Q: The target is NADH-quinone oxidoreductase subunit C from Mycolicibacterium vinylchloridicum, possibly just one domain of it: MFGISGSGDTSGYGRLVREVALPGSTPRPYGGYFDELVDRLAEVLGADAFGAAVERIVVFRGQLTLEIRRQHLVSVAQVLRDDEQLRFELCCGVSGVHYPDDAGRELHAFYPLMSITHNRRVQLEVACRD

The starting design is a 92-residue minibinder: GKKKYEYTIYLEPQPFKAVIDNQPLVEVDPGEKVTVEVTIIIESEDGKELLFKKQKKKVKKSGIVKFDPVEFEHKSNDDGDVIIKHKIEIDN

Co-folded model of the target and the binder:
């Protein structure tokens, strides 16, 4: 990590790569529907499962990203899809990104999810070793 | 009518290789055809276009429409964030 933002932006940007101290999650309130979304996800999963699955919560440029541990991706995605208050039923694509300089976390996958039912968006991100 | 879906991914300014795989889910009424268009635009933070790729497919039945993956390699640390814009249009 990196310099301190001079704005109200808590996470600053998508992340500088390597060898820097990563900022933690964006502090509450996340804004808009994001607080409600995260609260509902944690409620449905339960505190222990939520804590085991979610590494970090980032709000950047009006987008909510949940950094999910790889082994919990499917269970988190299923709750996001199936819960009536969430209904994130649409994934339009997947982006795989290889950051060779992000040692131990070189492979990133991004899963943009949409709730047509509620007109909401959330992105899931998974990072793992190549 | 047209339905439009857009989303944007912001990637840190570091060297990377990306593979972008769009597979929109499309509904098609019996006896009809739907045109699906995917546009990928990759820009530097200052607005310089780094990649533009547009793909179209016509489909006659509901389901996932698979497009060719779009590959991109970013070799510099000098730019700000790299912005990947995804635009999906469904025209029936």

Where do they meet?

A: Mostly on the target's strands. The binder's second strand, through Lys17, Val19 and Asp21, forms backbone hydrogen bonds with the target's His98, Gly96 and Val94. Its first strand and the following loop cover the target's Phe60, Val97, Tyr99, Phe110, Pro112 and Met114, while binder Glu45 and Asp81 form salt bridges with target Arg61. All structures and binding effects here are computed, not measured.

Q: What does Thr8→Ile do? This residue, in the binder's first strand, hydrogen-bonds through its backbone to target Gln63.

A: Predicted binding is stronger, and the edit is carried forward. The backbone bond remains, and binder Tyr7 gains contacts with target Arg121, Val122 and Gln123, though binder Ile9 leaves Phe110. Isoleucine favors strands and may help this one settle against the target.

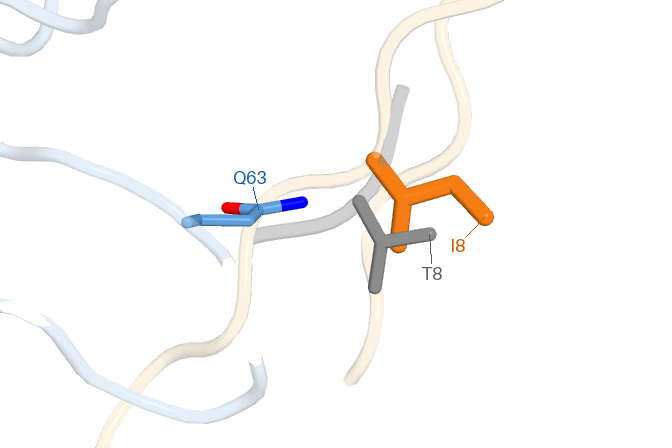
Thr8→Ile beside target Gln63, with the old side chain gray, the new one orange and target residues blue. Each close-up shows one of several predicted models, with close polar atoms joined by dashes; the text follows the consensus of the predictions, so the two can differ.

Q: And Tyr7→Ile/Lys17→Asp? Tyr7 touches the target's Cys92, Pro112 and Arg121 through Gln123, while Lys17 pairs backbones with His98.

A: The predicted effect is strongly negative. The pose shifts, Ile7 retains Cys92 and Pro112 but loses the Arg121 stretch, and Asp17 no longer bonds to His98. Losing the ring or disturbing the strand pairing could each be responsible.

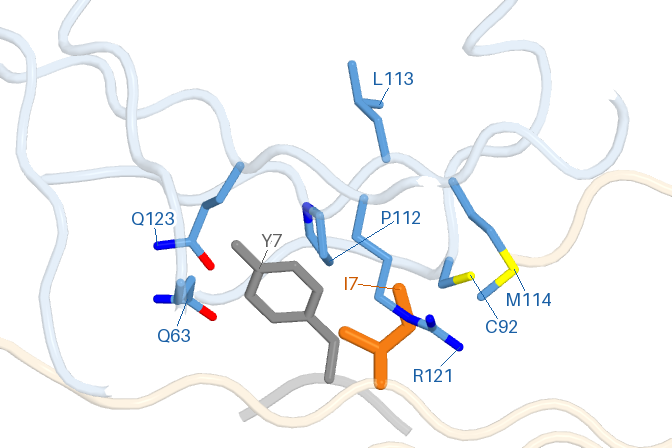
Tyr7→Ile with target Cys92, Pro112, Met114, Arg121 and Gln123.

Q: What about Glu12→Tyr/Ile20→Met? Glu12, in a loop, only grazes target Tyr99, and Ile20, in the second strand, hardly meets Val94 and Ser95.

A: This variant is predicted to bind more tightly and becomes the best design so far. In a shifted pose, Tyr12 lies against the target's Ala21 and Leu22, hydrogen-bonding to Ala21 and, through its own backbone, to Tyr99. Met20 rests on Ser95. Both positions now engage the target, so either may contribute.

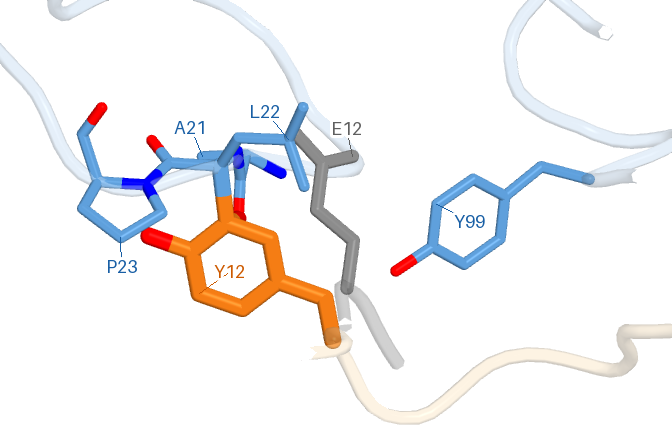
Glu12→Tyr near target Ala21, Leu22 and Tyr99, with the old binder laid onto the new pose.

Q: How does Tyr7→Phe/Ile9→Gln fare? These first-strand residues sit against target Pro112 and Phe110, respectively.

A: Predicted binding is much weaker. Phe7 spreads across more of the target, and Gln9 keeps Phe110 while hydrogen-bonding to Ser95, but binder Ile8 loses its hold on Phe60, Arg61 and Gln123. Burying a polar amide may be costly, though the contacts do not establish that.

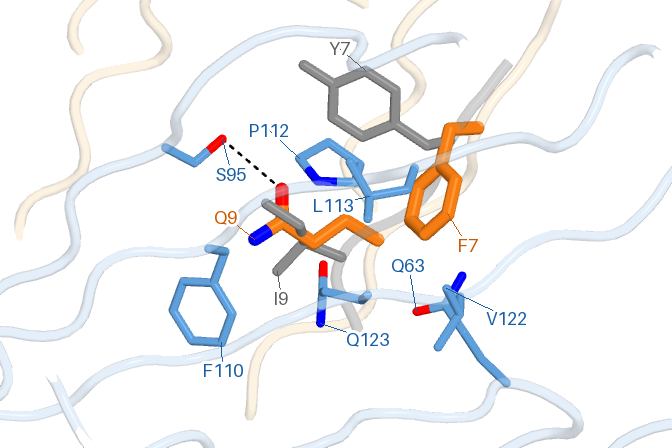
Tyr7→Phe/Ile9→Gln near target Ser95, Phe110 and Pro112, with the old binder laid onto the new pose.

Q: And Tyr7→Phe/Tyr12→Lys? Tyr7 touches target Pro112, and Tyr12 contacts Ala21, Leu22 and Tyr99.

A: The pair is predicted to be advantageous, and both edits stay. Phe7 fits among the target's nonpolar Cys92, Pro112 and Met114. Lys12 keeps the backbone bond to Tyr99, lies along that residue and forms a salt bridge with Asp102. Lysine's long stem and positive tip plausibly suit an aromatic ring beside an acid. Since Phe7 works in this combination, Gln9 looks the likelier culprit in the previous variant.

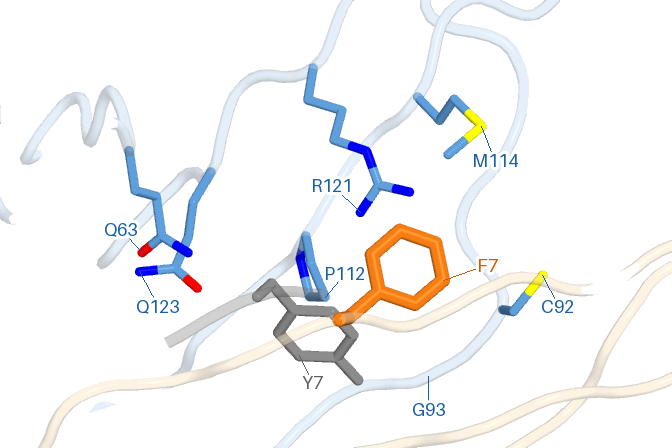
Tyr7→Phe among target Cys92, Pro112 and Met114.

Q: What happens with Val19→Met? The valine pairs backbones with target Gly96.

A: Predicted binding is reduced. The backbone bond survives and binder Met20 gains contact with Ser95, so the contacts do not explain it. Perhaps compact, branched valine supports the strand better.

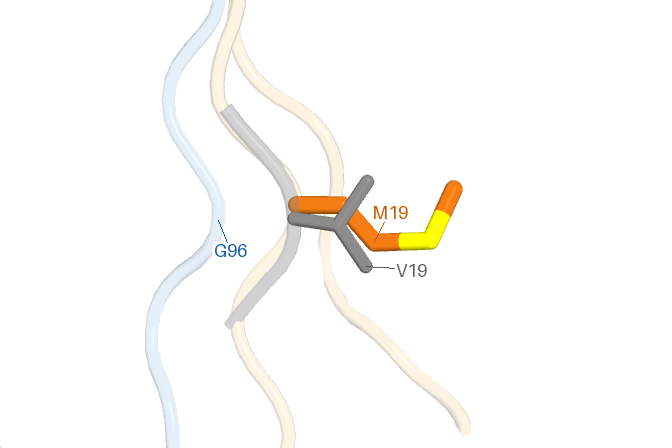
Val19→Met opposite target Gly96.

Q: What of Leu11→Met/Ala18→Met? Leu11, in the loop, covers target Val97 and Phe110, while Ala18, in the second strand, only brushes Gly96 and Val97.

A: Together they are predicted to be very damaging. Met11 trades Val97 for Tyr99, and Met18 reaches Ser95 and Val97. Meanwhile, binder Lys12 loses Tyr99 and Ile9 loses Phe110, suggesting that the longer side chains displace useful neighbors.

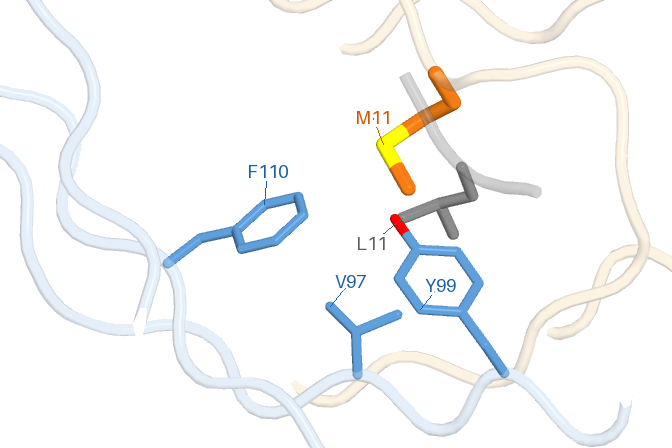
Leu11→Met with target Val97, Tyr99 and Phe110.

Q: And Met20→Ile/Pro24→Ser? Met20 now scarcely touches target Val94 and Ser95, and Pro24, just past the second strand, rests on Cys92.

A: Predicted binding is far weaker, with no reliable pose. Earlier designs dock with Ile20, which casts suspicion on losing the proline and the rigidity it gives the loop.

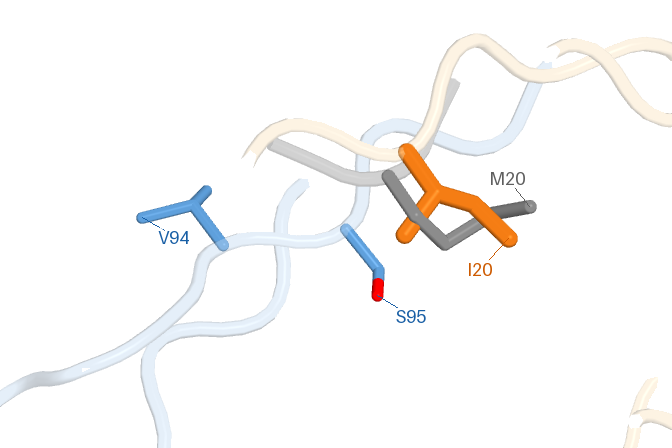
Met20→Ile near target Val94 and Ser95, with the variant laid onto the earlier pose.

Q: What about Lys12→Tyr/His86→Tyr? Lys12 holds target Tyr99 and Asp102. His86, in the binder's sixth strand, touches Gly93 and hydrogen-bonds to Ser95.

A: The predicted effect is strongly negative, and the binder cannot be placed with confidence. Tyrosine cannot form the Asp102 salt bridge, but an earlier design accommodates Tyr12, so crowding at position 86 may be the larger problem.

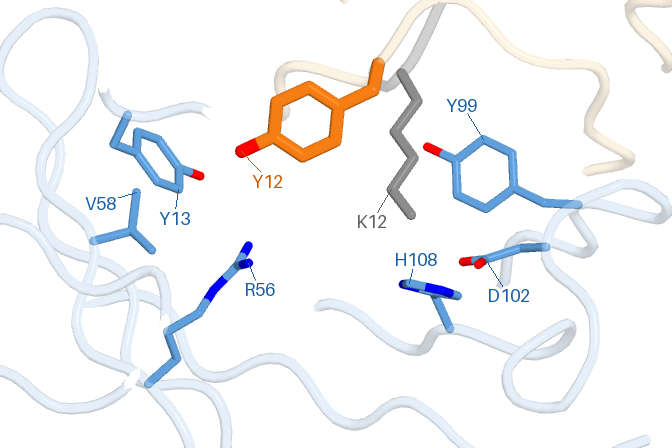
Lys12→Tyr near target Tyr99, Asp102 and His108, with the variant laid onto the earlier pose.

Q: How about Ile9→Phe/Pro24→Val? Ile9 lies against target Phe110, and Pro24 against Cys92.

A: This variant is predicted to bind much more weakly. Phe9 contacts Ser95 and Pro112 instead of Phe110, Val24 leaves Cys92 and only skims Cys91, and binder His86 loses its bond to Ser95. The ring may be too bulky, or the loop may again miss its proline.

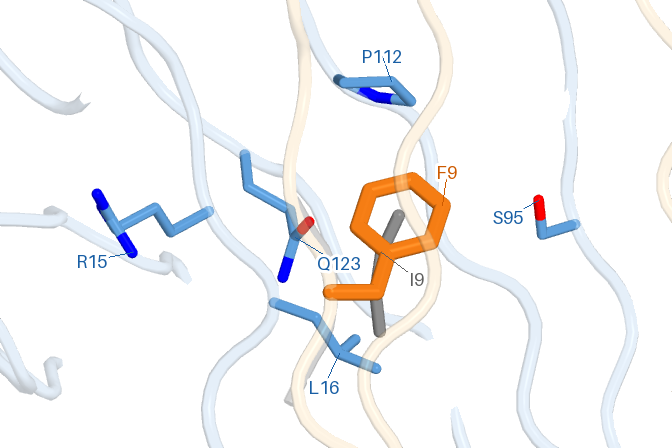
Ile9→Phe near target Ser95, Pro112 and Gln123, with the old binder laid onto the new pose.

Q: What does Glu45→Gln do? This loop residue forms a salt bridge with target Arg61.

A: Predicted binding is sharply reduced. Gln45 hardly reaches Arg61. Because glutamine is similar in size but neutral, this lone edit points to the charge as what matters.

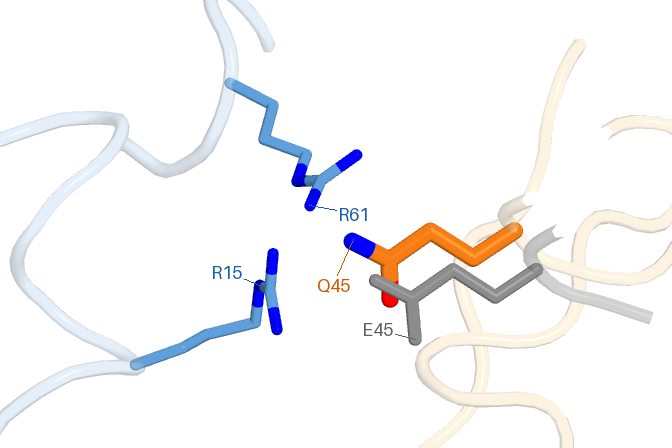
Glu45→Gln with target Arg15 and Arg61.

Q: And Glu6→Asp/Asn22→Arg? Glu6 hydrogen-bonds through its backbone to target Arg121, and Asn22, in the second strand, bonds to the backbone of Cys92.

A: The combination is predicted to be highly damaging. Asp6 keeps its bond, whereas Arg22 makes only glancing contact with Cys92 and Gly93. Arginine may be too long there, although aspartate's poor fit to strands could also matter.

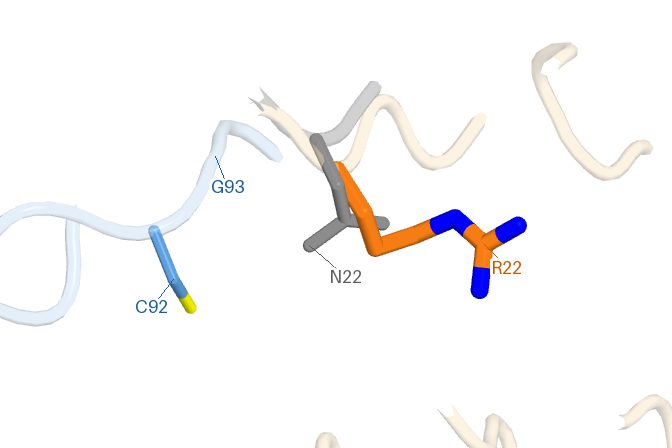
Asn22→Arg beside target Cys92 and Gly93.

Q: What about Tyr10→Arg/His86→Ser? Tyr10, in the first strand, covers target Phe60, Arg61 and Gln63, while His86 contacts Gly93 and Ser95.

A: Predicted binding is improved, making this the best design so far. Arg10 touches only Phe60, and Ser86 has no lasting contact. Binder Ile8, however, regains Phe60, Arg61 and its backbone bond to Gln123. Removing one or both rings may let the first strand reseat. Binder Asn22 also loses its Cys92 bond, so that bond appears dispensable.

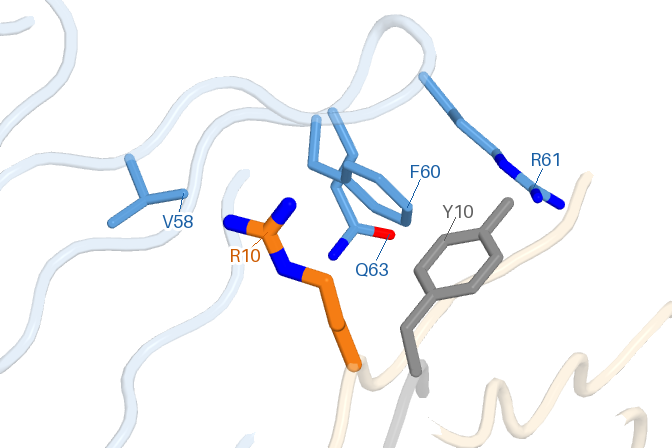
Tyr10→Arg with target Val58, Phe60, Arg61 and Gln63.

Q: And Ile8→Val/Val19→Leu? Ile8 touches target Phe60 and Arg61, with backbone bonds to Gln63 and Gln123. Val19 pairs with Gly96.

A: Predicted binding is much weaker, and no dependable pose emerges. Valine offers Phe60 less surface, and leucine, like methionine, lacks valine's branching next to the backbone. Either could unsettle a contact strand.

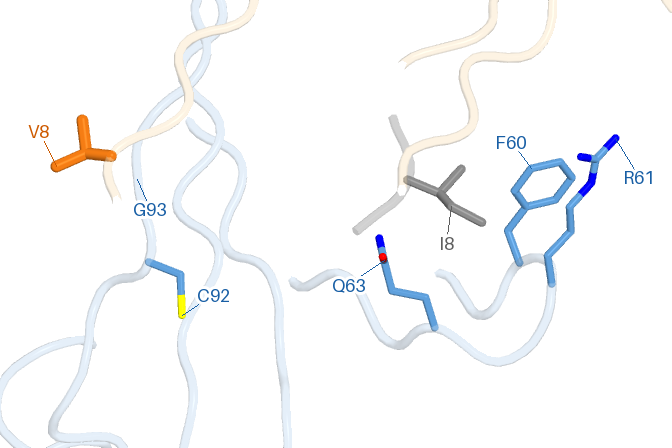
Ile8→Val near target Phe60, Arg61 and Gln63, with the variant laid onto the earlier pose.

Q: How does Ile9→Asp/Pro15→Met fare? Ile9 rests on target Phe110, while Pro15, in the loop, lightly brushes His98 through Asp101.

A: Predicted binding is essentially unchanged, and neither edit is kept. Asp9 stays against Phe110 and hydrogen-bonds to Ser95 and Gln123, while Met15 remains peripheral. Those bonds may offset the cost of burying a charge. Polarity alone therefore cannot explain the Gln9 variant, and length may matter.

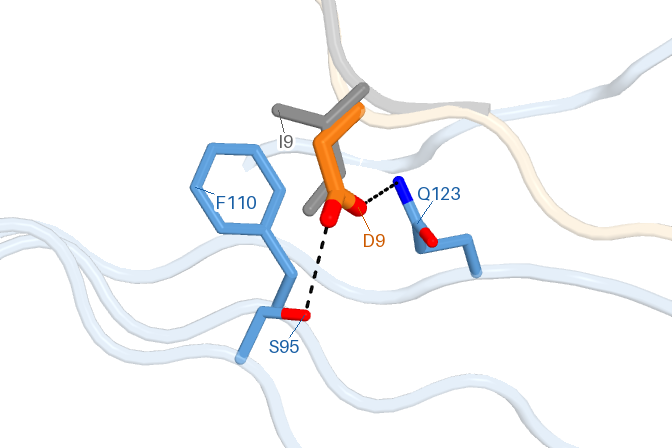
Ile9→Asp with target Ser95, Phe110 and Gln123.

Q: What of Glu6→Arg/Gln14→Ile? Glu6 now only grazes target Gln63 and Arg121, and Gln14, in the loop, leans on Tyr99.

A: The predicted effect is heavily negative, leaving the pose uncertain. Arg6 might repel target Arg121, or branched Ile14 might distort the loop, but there are no reliable contacts to decide between them.

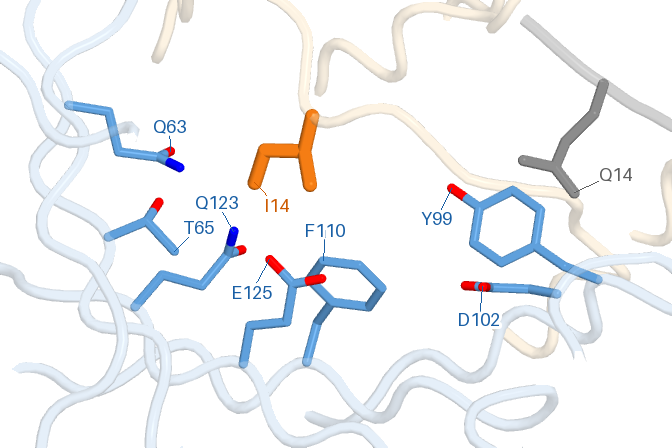
Gln14→Ile near target Tyr99, Asp102 and Phe110, with the variant laid onto the earlier pose.

Q: And Val19→Asn/Leu25→Met? Val19 pairs with target Gly96, and Leu25, in a loop, lies against Leu90.

A: This variant is predicted to bind far more weakly and finds no convincing placement. Asparagine suits strands poorly and may disrupt the pairing, though a contribution from Met25 cannot be excluded.

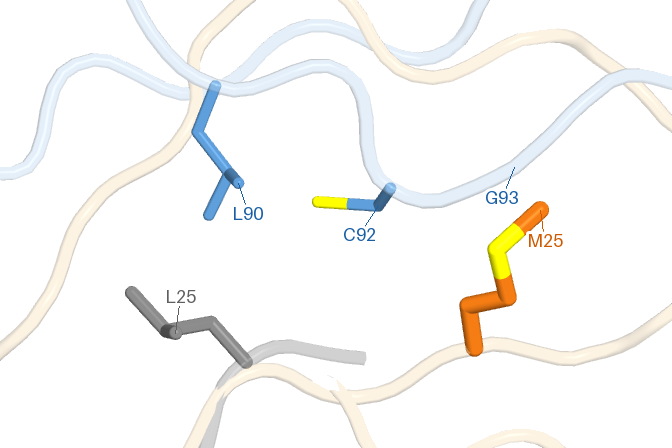
Leu25→Met near target Leu90, Cys92 and Gly93, with the variant laid onto the earlier pose.

Q: What happens with Lys12→Phe/Val19→His? Lys12 engages target Tyr99 and Asp102, and Val19 bonds to Gly96.

A: Predicted binding is greatly reduced, without a trustworthy pose. Phenylalanine cannot make the salt bridge, and histidine puts a polar ring into the pairing strand. Both are plausible causes.

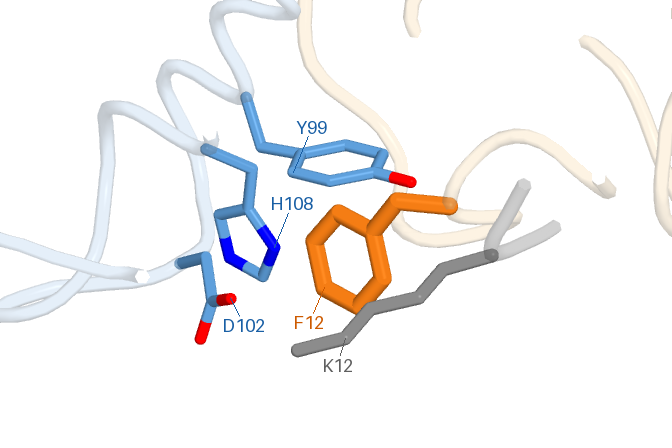
Lys12→Phe near target Tyr99, Asp102 and His108, with the variant laid onto the earlier pose.

Q: Which design is best overall?

A: The one carrying Tyr7→Phe/Thr8→Ile/Tyr10→Arg/Glu12→Lys/Ile20→Met/His86→Ser. Its predicted binding is far stronger than the starting design's, and its interface is modelled with confidence: GKKKYEFIIRLKPQPFKAVMDNQPLVEVDPGEKVTVEVTIIIESEDGKELLFKKQKKKVKKSGIVKFDPVEFEHKSNDDGDVIIKSKIEIDN

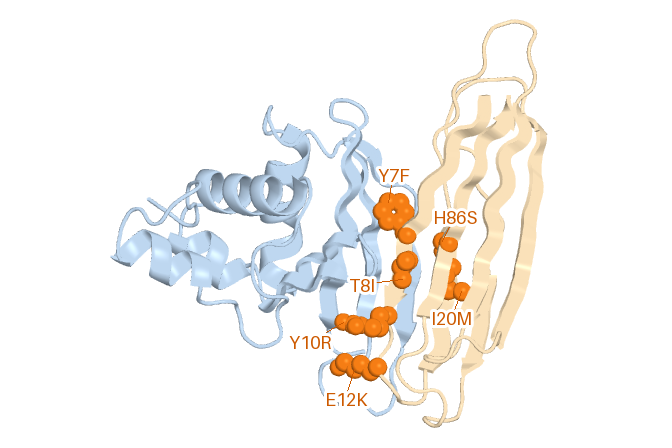
The final complex, with the target pale blue, the binder pale orange and side chains that differ from the start as orange spheres.

Q: What does this target want from a binder?

A: The predictions favor a strand that pairs with the target's Val94, Gly96 and His98 through binder positions 21, 19 and 17, with valine at 19. Alongside it, they favor nonpolar cover: an aromatic ring at 7 over target Cys92 and Pro112, isoleucine at 8 by Phe60, isoleucine at 9 on Phe110 (aspartate appears tolerated), and Leu11 and Phe16 over Val97 and Tyr99.

At the edges, they favor lysine at 12 for target Tyr99 and Asp102, arginine at 10 together with a small residue at 86, and an acid at 45, although its bridge to Arg61 is not evident in the final model.

They disfavor neutralizing Glu45 or replacing Val19, both supported by single edits. Less certainly, because the evidence comes from paired edits, they disfavor losing Pro24 or adding bulk at 9, 18 or 86.